Engineer: This site asks a binder to cover greasy leucine, valine and isoleucine side chains while accommodating the charged residues scattered among them. The target is an AIDA repeat-containing protein from Escherichia coli, possibly a single domain of it, and the binder is a nanobody.

Target sequence: INTDIVSGLQQIMANGTAEGSIINGGSQVVNEGGLAENSVLNDGGTLDVREKGSATGIQQSSQGALVATTRATRVTGTRADGVAFSIEQGAANNILLANGGVLTVESDTSSDKTQVNMGGREIVKTKATATGRTLTGGEQIVEGVANETTINDGGI

Starting nanobody: QVQLVESGGGSVQAGGSLRLSCAASGSTSRIRNVGWFRQAPGKEREGVAALETLLGTTYYADSVKGRFTVSLDNAKNTVYLQMNSLKPEDTALYYCAASNFPYSDLLEPLFYDYWGQGTQVTVSA

In silico complex, binder last:
């Protein structure tokens, strides 16, 4: 179902599927066993993919807030700059975090090349590994291991 | 910026009840997680109860499940902790905390950005 989420909340429950949602200022939450396909995550919107949730074909604007965990079943999409991103089998790649976006890199899982812009946060749990991150105005909280971090323009 | 002010602490005998309040002010519309933490003398600060504001889901430490209830009153920007069946081991300085980031581990203090000053709860045998 195609939904324009301006200021409200859409929850996708187990065995539920949403197709072609447009997230402009509200939140889409993908719970365990739920699936969001081809959501458009615009500036001011939030797409929150919980543990064992799936979201594929995401089109993310530069200020769209992606909230995700490496324990999601699958998160895939394309950033505004054309770079493909993914979370699969406990490995996150190229995730863009801005404007309230959060990636939690859970224990015994990994992330690679996370881009953390202003208002974004990557959290690296104990026994998790984050490699090759770029912090451009964004923030990282590390309990595990962080390697090869590049810090630009007010990153921390 | 968010300011948090706790109240409602005090002394009670074991088996008694207390209700803590945490009034939030400032830029509160972006708060995604609120939690109650406690620190007993000589121990590390630990998560007690928490609530994520988007779905209203609550989380509790095993030691307080069934005895404590966290709730949120959006109209008053106030978070409550109802503490029933209190035990001497519940004695601690209790803190309210908040974060603007939606996050799944709500009982981990490292992930909270705003903290109150604490309110003392003392439970005598």
């Amino acid at each position: 179902i195609n939904t324009d989420i301006v200021s409200g909340l859409q929850q996708i429950m187990a065995n539920g599927t949403a197709e072609g949602s447009i997230i402009n200022g509200g939140s889409q939450v993908v719970n365990e066993g739920g699936l969001a396909e081809n959501s458009v995550l615009n500036d001011g919107g939030t797409l929150d993919v919980r543990e064992k949730g799936s979201a594929t074909g995401i089109q993310q604007s530069s200020q769209g807030a992606l909230v995700a965990t490496t324990r999601a079943t699958r998160v895939t999409g394309t950033r505004a700059d054309g770079v493909a991103f993914s979370i699969e089998q406990g490995a996150a790649n190229n995730i863009l975090l801005a404007n309230g976006g959060v990636l939690t890199v859970e224990s015994d899982t990994s992330s690679d090349k996370t881009q953390v812009n202003m208002g974004g946060r990557e959290i690296v749990k104990t026994k998790a590994t984050a490699t090759g991150r770029t912090l451009t105005g964004g923030e990282q909280i590390v309990e595990g291991v962080a390697n090869e971090t590049t810090i630009n323009d007010g990153g921390i | 910026q968010v300011q948090l002010v706790e109240s409602g602490g005090g002394s009670v005998q074991a088996g008694g009840s207390l209700r803590l309040s945490c009034a939030a002010s400032g830029s509160t519309s972006r708060i995604r997680n609120v939690g109650w933490f406690r620190q007993a003398p000589g121990k590390e600060r630990e998560g007690v109860a928490a609530l994520e504001t988007l779905l209203g889901t609550t989380y509790y430490a095993d030691s307080v499940k069934g005895r404590f209830t966290v709730s949120l009153d959006n109209a008053k920007n106030t978070v409550y902790l109802q503490m029933n069946s209190l035990k001497p081991e519940d004695t601690a300085l209790y803190y309210c905390a908040a974060s603007n980031f939606p996050y799944s581990d709500l009982l981990e203090p490292l992930f909270y950005d705003y903290w109150g000053q604490g309110t003392q709860v003392t439970v005598s045998a």

Analyst: Every structure and binding outcome here is a model's prediction, not a measurement. Numbering is sequential along each chain, rather than by an antibody scheme.

Engineer: In the nanobody's CDR3, Tyr103 rests on target Ile123 and Asp113 pairs with target Arg121. Do tryptophan in place of Tyr103 and glutamine in place of Asp113 leave binding intact?

Analyst: No, predicted binding is badly impaired, with no reliable pose. The larger ring may crowd the site, or the lost charge pair may matter.

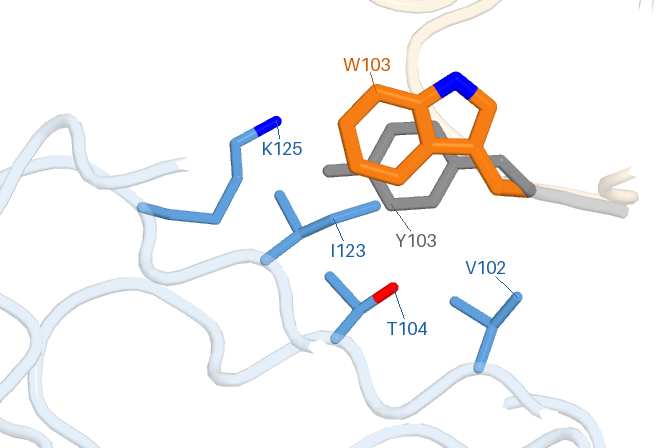
Tryptophan in place of Tyr103 near target Ile123 and Lys125, with the old side chain gray, the new one orange and target residues blue. Only one of the repeated predictions is pictured each time, with dashes for its possible hydrogen bonds; some don't hold up in repeat predictions, and the text doesn't count them.

Engineer: In CDR2, Glu52 forms a salt bridge with target Arg50, and Leu54 lies against target Leu9, Ser27 and Val29. Do arginine in place of Glu52 and phenylalanine in place of Leu54 damage the interface?

Analyst: Yes, binding likely suffers greatly, and the model cannot place the nanobody confidently. Arginine facing arginine suggests repulsion, though phenylalanine may also fit poorly.

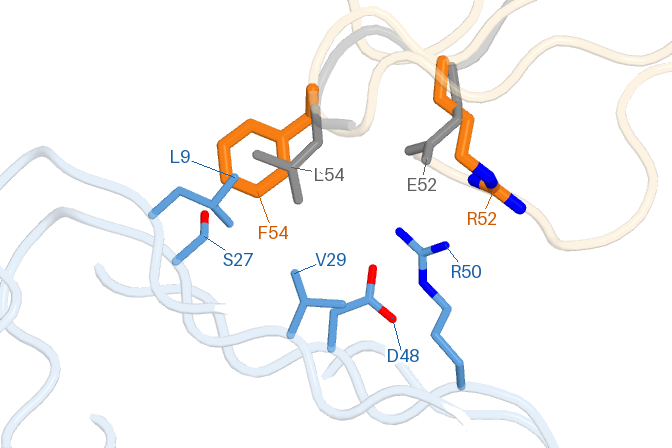
Arginine in place of Glu52 and phenylalanine in place of Leu54, laid onto the earlier pose, near target Leu9, Val29 and Arg50.

Engineer: Binder Leu55 covers target Leu9, Gln11 and Val29. Characterise the outcome of asparagine in place of Leu55, with leucine in place of Tyr103, the neighbour of target Ile123.

Analyst: Severely impaired binding is predicted, without a dependable pose. A polar amide plausibly suits that greasy patch poorly, but either mutation could be responsible.

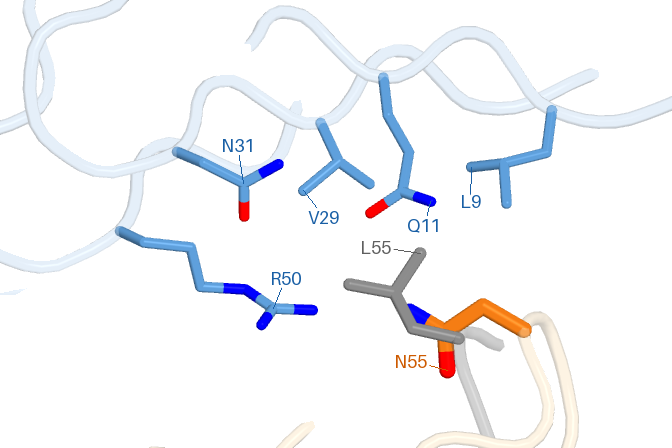
Asparagine in place of Leu55 near target Leu9, Gln11 and Val29.

Engineer: Binder Phe101 sits on target Gly100, Val102, Gly119, Gly120 and Arg121, while binder Asp105 pairs with target Lys125. Does tyrosine in place of both Phe101 and Asp105 leave binding intact?

Analyst: Yes, and predicted binding improves, making this the running best. Tyr101 keeps most of the packing and hydrogen-bonds to the backbone of target Gly119. Tyr105 lies against target Glu106 and Lys125, hydrogen-bonding to the glutamate, while binder Glu108 takes over the salt bridge to Lys125. Both rings seem to combine packing with polar anchoring.

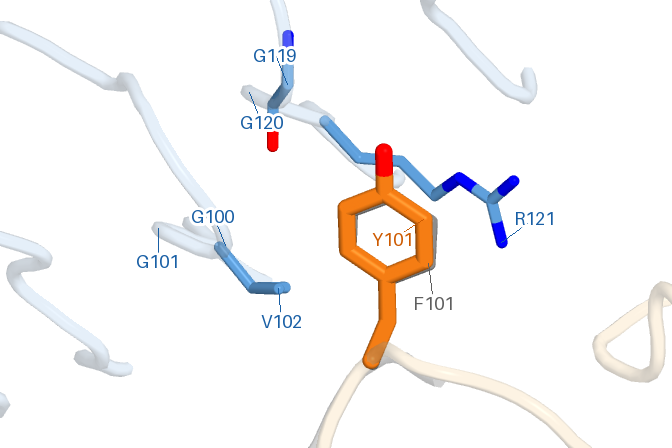
Tyrosine in place of Phe101 near target Val102, Gly119 and Arg121.

Engineer: Binder Glu52 pairs with target Arg50, and binder Leu55 covers the patch around target Leu9. Does aspartate in place of both Glu52 and Leu55 damage the interface?

Analyst: Yes, binding likely suffers heavily, and no trustworthy pose emerges. The shorter acid may not reach Arg50, and burying a charge against leucine and valine is usually costly.

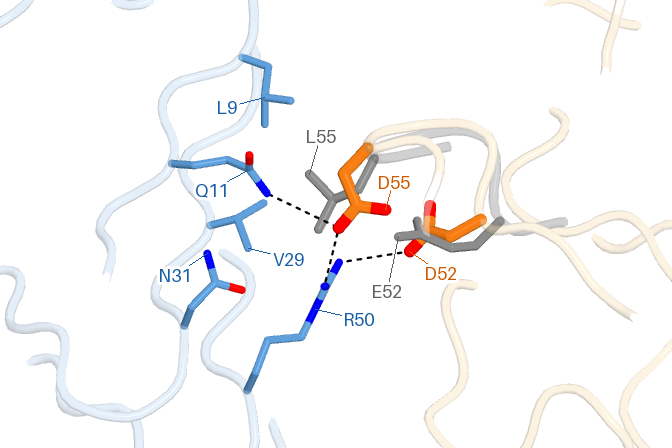
Aspartate in place of Glu52 and Leu55 near target Leu9, Val29 and Arg50.

Engineer: Arg30 in CDR1 grazes target Asn99, and binder Tyr101 bonds to target Gly119. Characterise glycine in place of Arg30 with phenylalanine in place of Tyr101.

Analyst: Predicted binding is impaired. Gly30 makes no lasting contact, Phe101 packs without the hydrogen bond, and binder Leu54 leaves target Val29. That suggests the hydroxyl helps, although losing arginine could contribute.

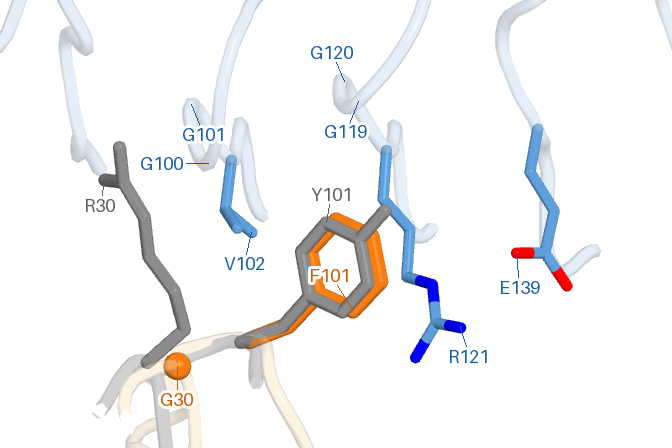
Phenylalanine in place of Tyr101 and glycine in place of Arg30, with target Val102, Gly119 and Arg121.

Engineer: Binder Thr53 has no stable contact, while Tyr101 spans target Val102 and Gly119. Do isoleucine in place of Thr53 and leucine in place of Tyr101 leave binding intact?

Analyst: No, they impair predicted binding. Ile53 stays uninvolved, and Leu101 meets target Arg121 and Ile123 as the pose shifts. Binder Tyr103 moves from target Ile123 to Arg50, and new contacts from binder Arg32 and Pro102 apparently fail to compensate. A flat ring may suit this glycine-rich surface better.

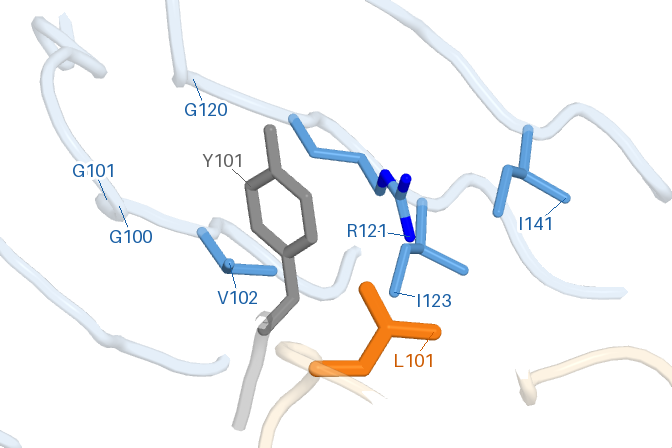
Leucine in place of Tyr101 near target Val102, Arg121 and Ile123.

Engineer: Binder Gly26 has no steady partner, and binder Pro102 touches target Val67. Do leucine in place of Gly26 and tyrosine in place of Pro102 damage the interface?

Analyst: No, they likely benefit binding, and both join the running best. Tyr102 keeps Val67 and adds packing and a hydrogen bond with target Arg50. Leu26 finds no partner, so tyrosine is the likelier contributor, though this trial cannot separate them.

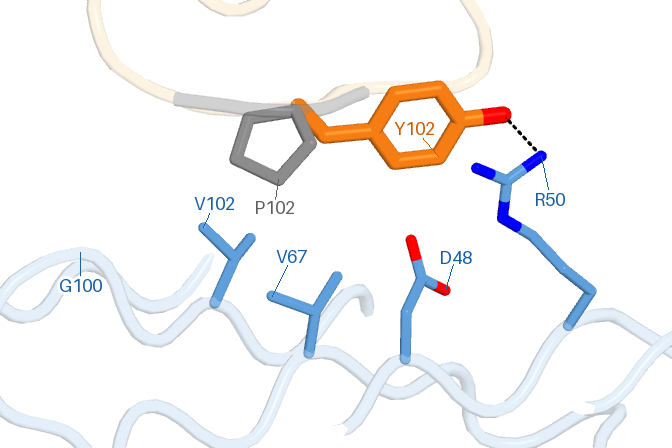
Tyrosine in place of Pro102 near target Asp48, Arg50 and Val67.

Engineer: Binder Ser99 brushes target Arg121, and binder Phe111 covers target Ile123 and Ile141. Characterise threonine in place of Ser99 with leucine in place of Phe111.

Analyst: Predicted binding is much impaired. Thr99 still only brushes Arg121, while Leu111 reaches Ile123 but misses Ile141. Binder Tyr105 gains target Thr104, but Tyr102 loses target Arg50 and Val67. The smaller side chain may leave CDR3 poorly supported.

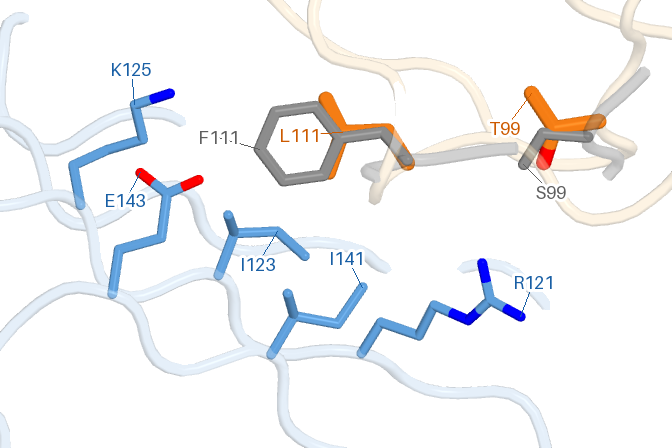
Leucine in place of Phe111 and threonine in place of Ser99 near target Arg121, Ile123 and Ile141.

Engineer: Binder Tyr103 now contacts target Val102, Ile123 and Arg121, hydrogen-bonding to the arginine. Does serine in place of Tyr103, with leucine in place of Phe111 over the two target isoleucines, leave binding intact?

Analyst: No, predicted binding falls sharply, leaving no credible pose. Removing both rings may uncover too much around Ile123, but their separate effects are unresolved.

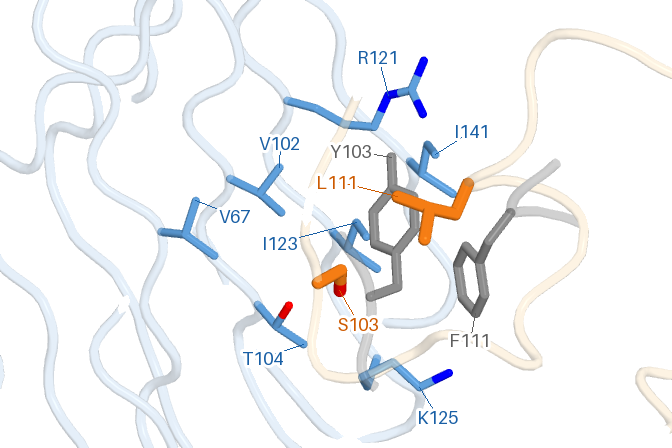
Serine in place of Tyr103 and leucine in place of Phe111 near target Val102, Ile123 and Ile141.

Engineer: Binder Ser29 has no regular contact, and Arg30 now skims target Gly25 and Gly44. Do leucine in place of Ser29 and lysine in place of Arg30 damage the interface?

Analyst: Yes, binding likely suffers greatly. Neither new residue holds a contact, and so small a change in contacts does not explain the loss.

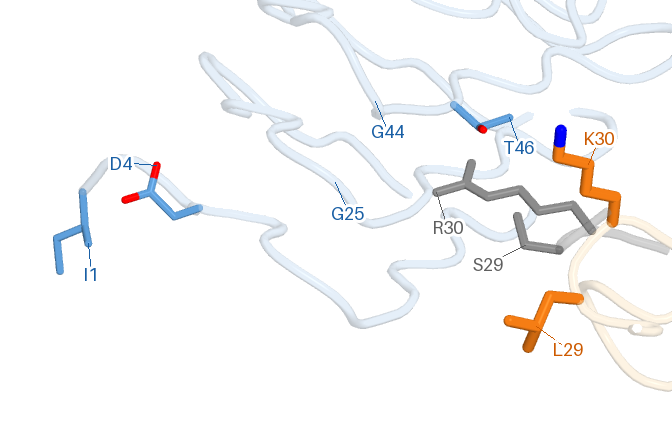
Leucine in place of Ser29 and lysine in place of Arg30 near target Gly25, Gly44 and Thr46.

Engineer: Binder Leu26 has no steady partner, and Phe111 bridges target Ile123 and Ile141. Characterise glycine in place of Leu26 with leucine in place of Phe111.

Analyst: Strongly impaired binding is predicted. Gly26 stays free, Leu111 again misses Ile141, and binder Tyr102 again loses target Arg50. Leu111 recurs in these large losses with different partners, making it the probable cause.

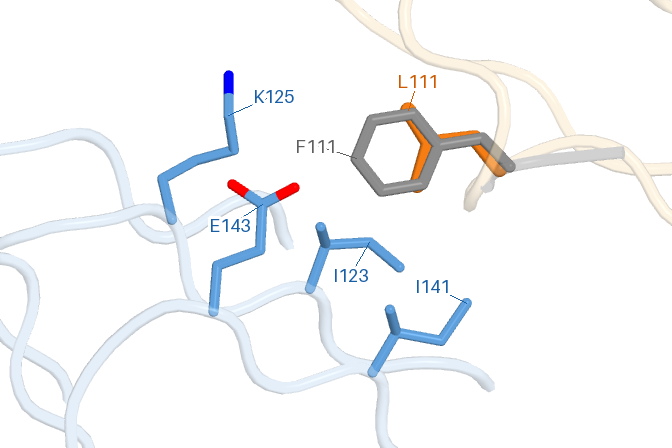
Leucine in place of Phe111 near target Ile123 and Ile141.

Engineer: Binder Tyr102 hydrogen-bonds to target Arg50, and Tyr105 to target Glu106. Do phenylalanine in place of Tyr102 and asparagine in place of Tyr105 leave binding intact?

Analyst: No, predicted binding is far worse and the pose becomes uncertain. One mutation removes a hydroxyl and the other a whole phenol ring, so either anchor could be the costly loss.

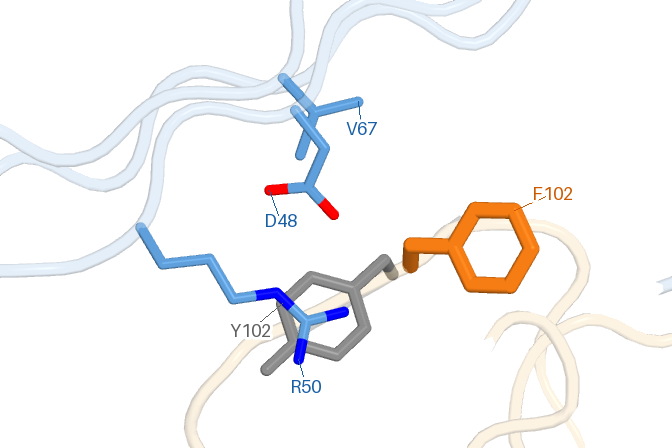
Phenylalanine in place of Tyr102 near target Asp48, Arg50 and Val67.

Engineer: Binder Tyr101 bonds to target Gly119, and Phe111 lies on the target's isoleucine pair. Do isoleucine in place of Tyr101 and tyrosine in place of Phe111 damage the interface?

Analyst: Yes, binding likely suffers badly, with no convincing placement. Isoleucine cannot supply the hydrogen bond, and a hydroxyl at 111 may sit poorly among hydrocarbons.

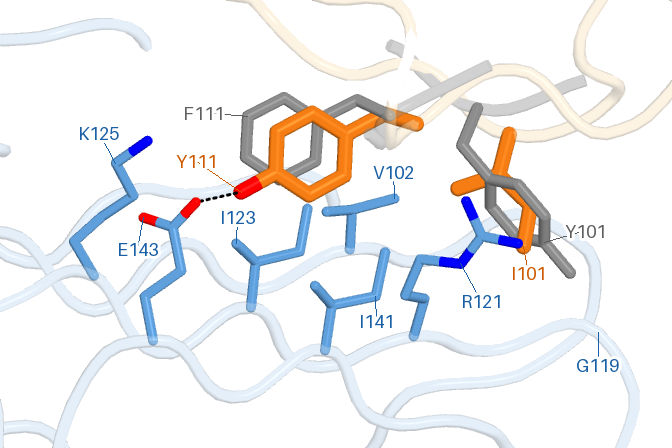
Isoleucine in place of Tyr101 and tyrosine in place of Phe111 near target Gly119, Ile123 and Ile141.

Engineer: Binder Leu26 lacks a stable contact, while Tyr103 engages target Val102, Arg121 and Ile123. Characterise glycine in place of Leu26 with serine in place of Tyr103.

Analyst: Improved binding is predicted, and this becomes the running best. Gly26 stays free and Ser103 only grazes Ile123, but binder Arg30 gains a hydrogen bond to target Asn99 and Tyr101 adds target Gly120. A small residue at 103 may let neighbours settle, though neither mutation is isolated. Both accompany Leu111 in earlier losses, which further implicates that leucine.

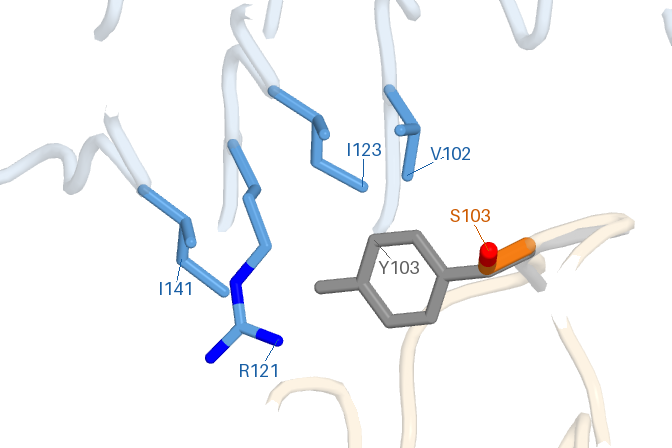
Serine in place of Tyr103 near target Val102, Arg121 and Ile123.

Engineer: Which design is best overall?

Analyst: That one, with Tyr101, Tyr102, Ser103 and Tyr105. Its predicted binding is far better than the start's, and its modelled interface is confident.

Final nanobody: QVQLVESGGGSVQAGGSLRLSCAASGSTSRIRNVGWFRQAPGKEREGVAALETLLGTTYYADSVKGRFTVSLDNAKNTVYLQMNSLKPEDTALYYCAASNYYSSYLLEPLFYDYWGQGTQVTVSA

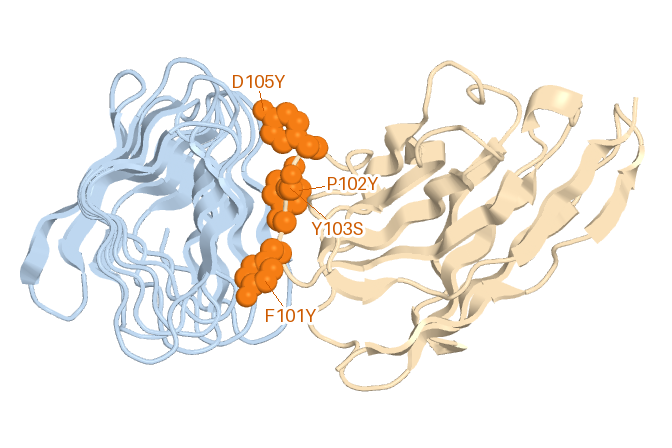
The final complex, with the target pale blue, the binder pale orange and side chains that differ from the start as orange spheres.

Engineer: What does this target want from a binder?

Analyst: The predictions favor tyrosines that both pack and hydrogen-bond: binder 101 at target Gly119, 102 at target Arg50 and 105 at target Glu106. They favor phenylalanine at binder 111 across target Ile123 and Ile141, with Leu110 alongside, and leucines at 54 and 55 over target Leu9 and Val29. The best design also keeps Arg30 and pairs binder Glu52, Asp113 and Arg32 with target Arg50, Arg121 and Asp48, respectively. Position 103 can be small.

Because mutations come in pairs, individual preferences remain inferences. The predictions argue most consistently against leucine at 111, and also against aliphatic residues at 101, polar ones at 55, and reversing or shortening the acid at 52.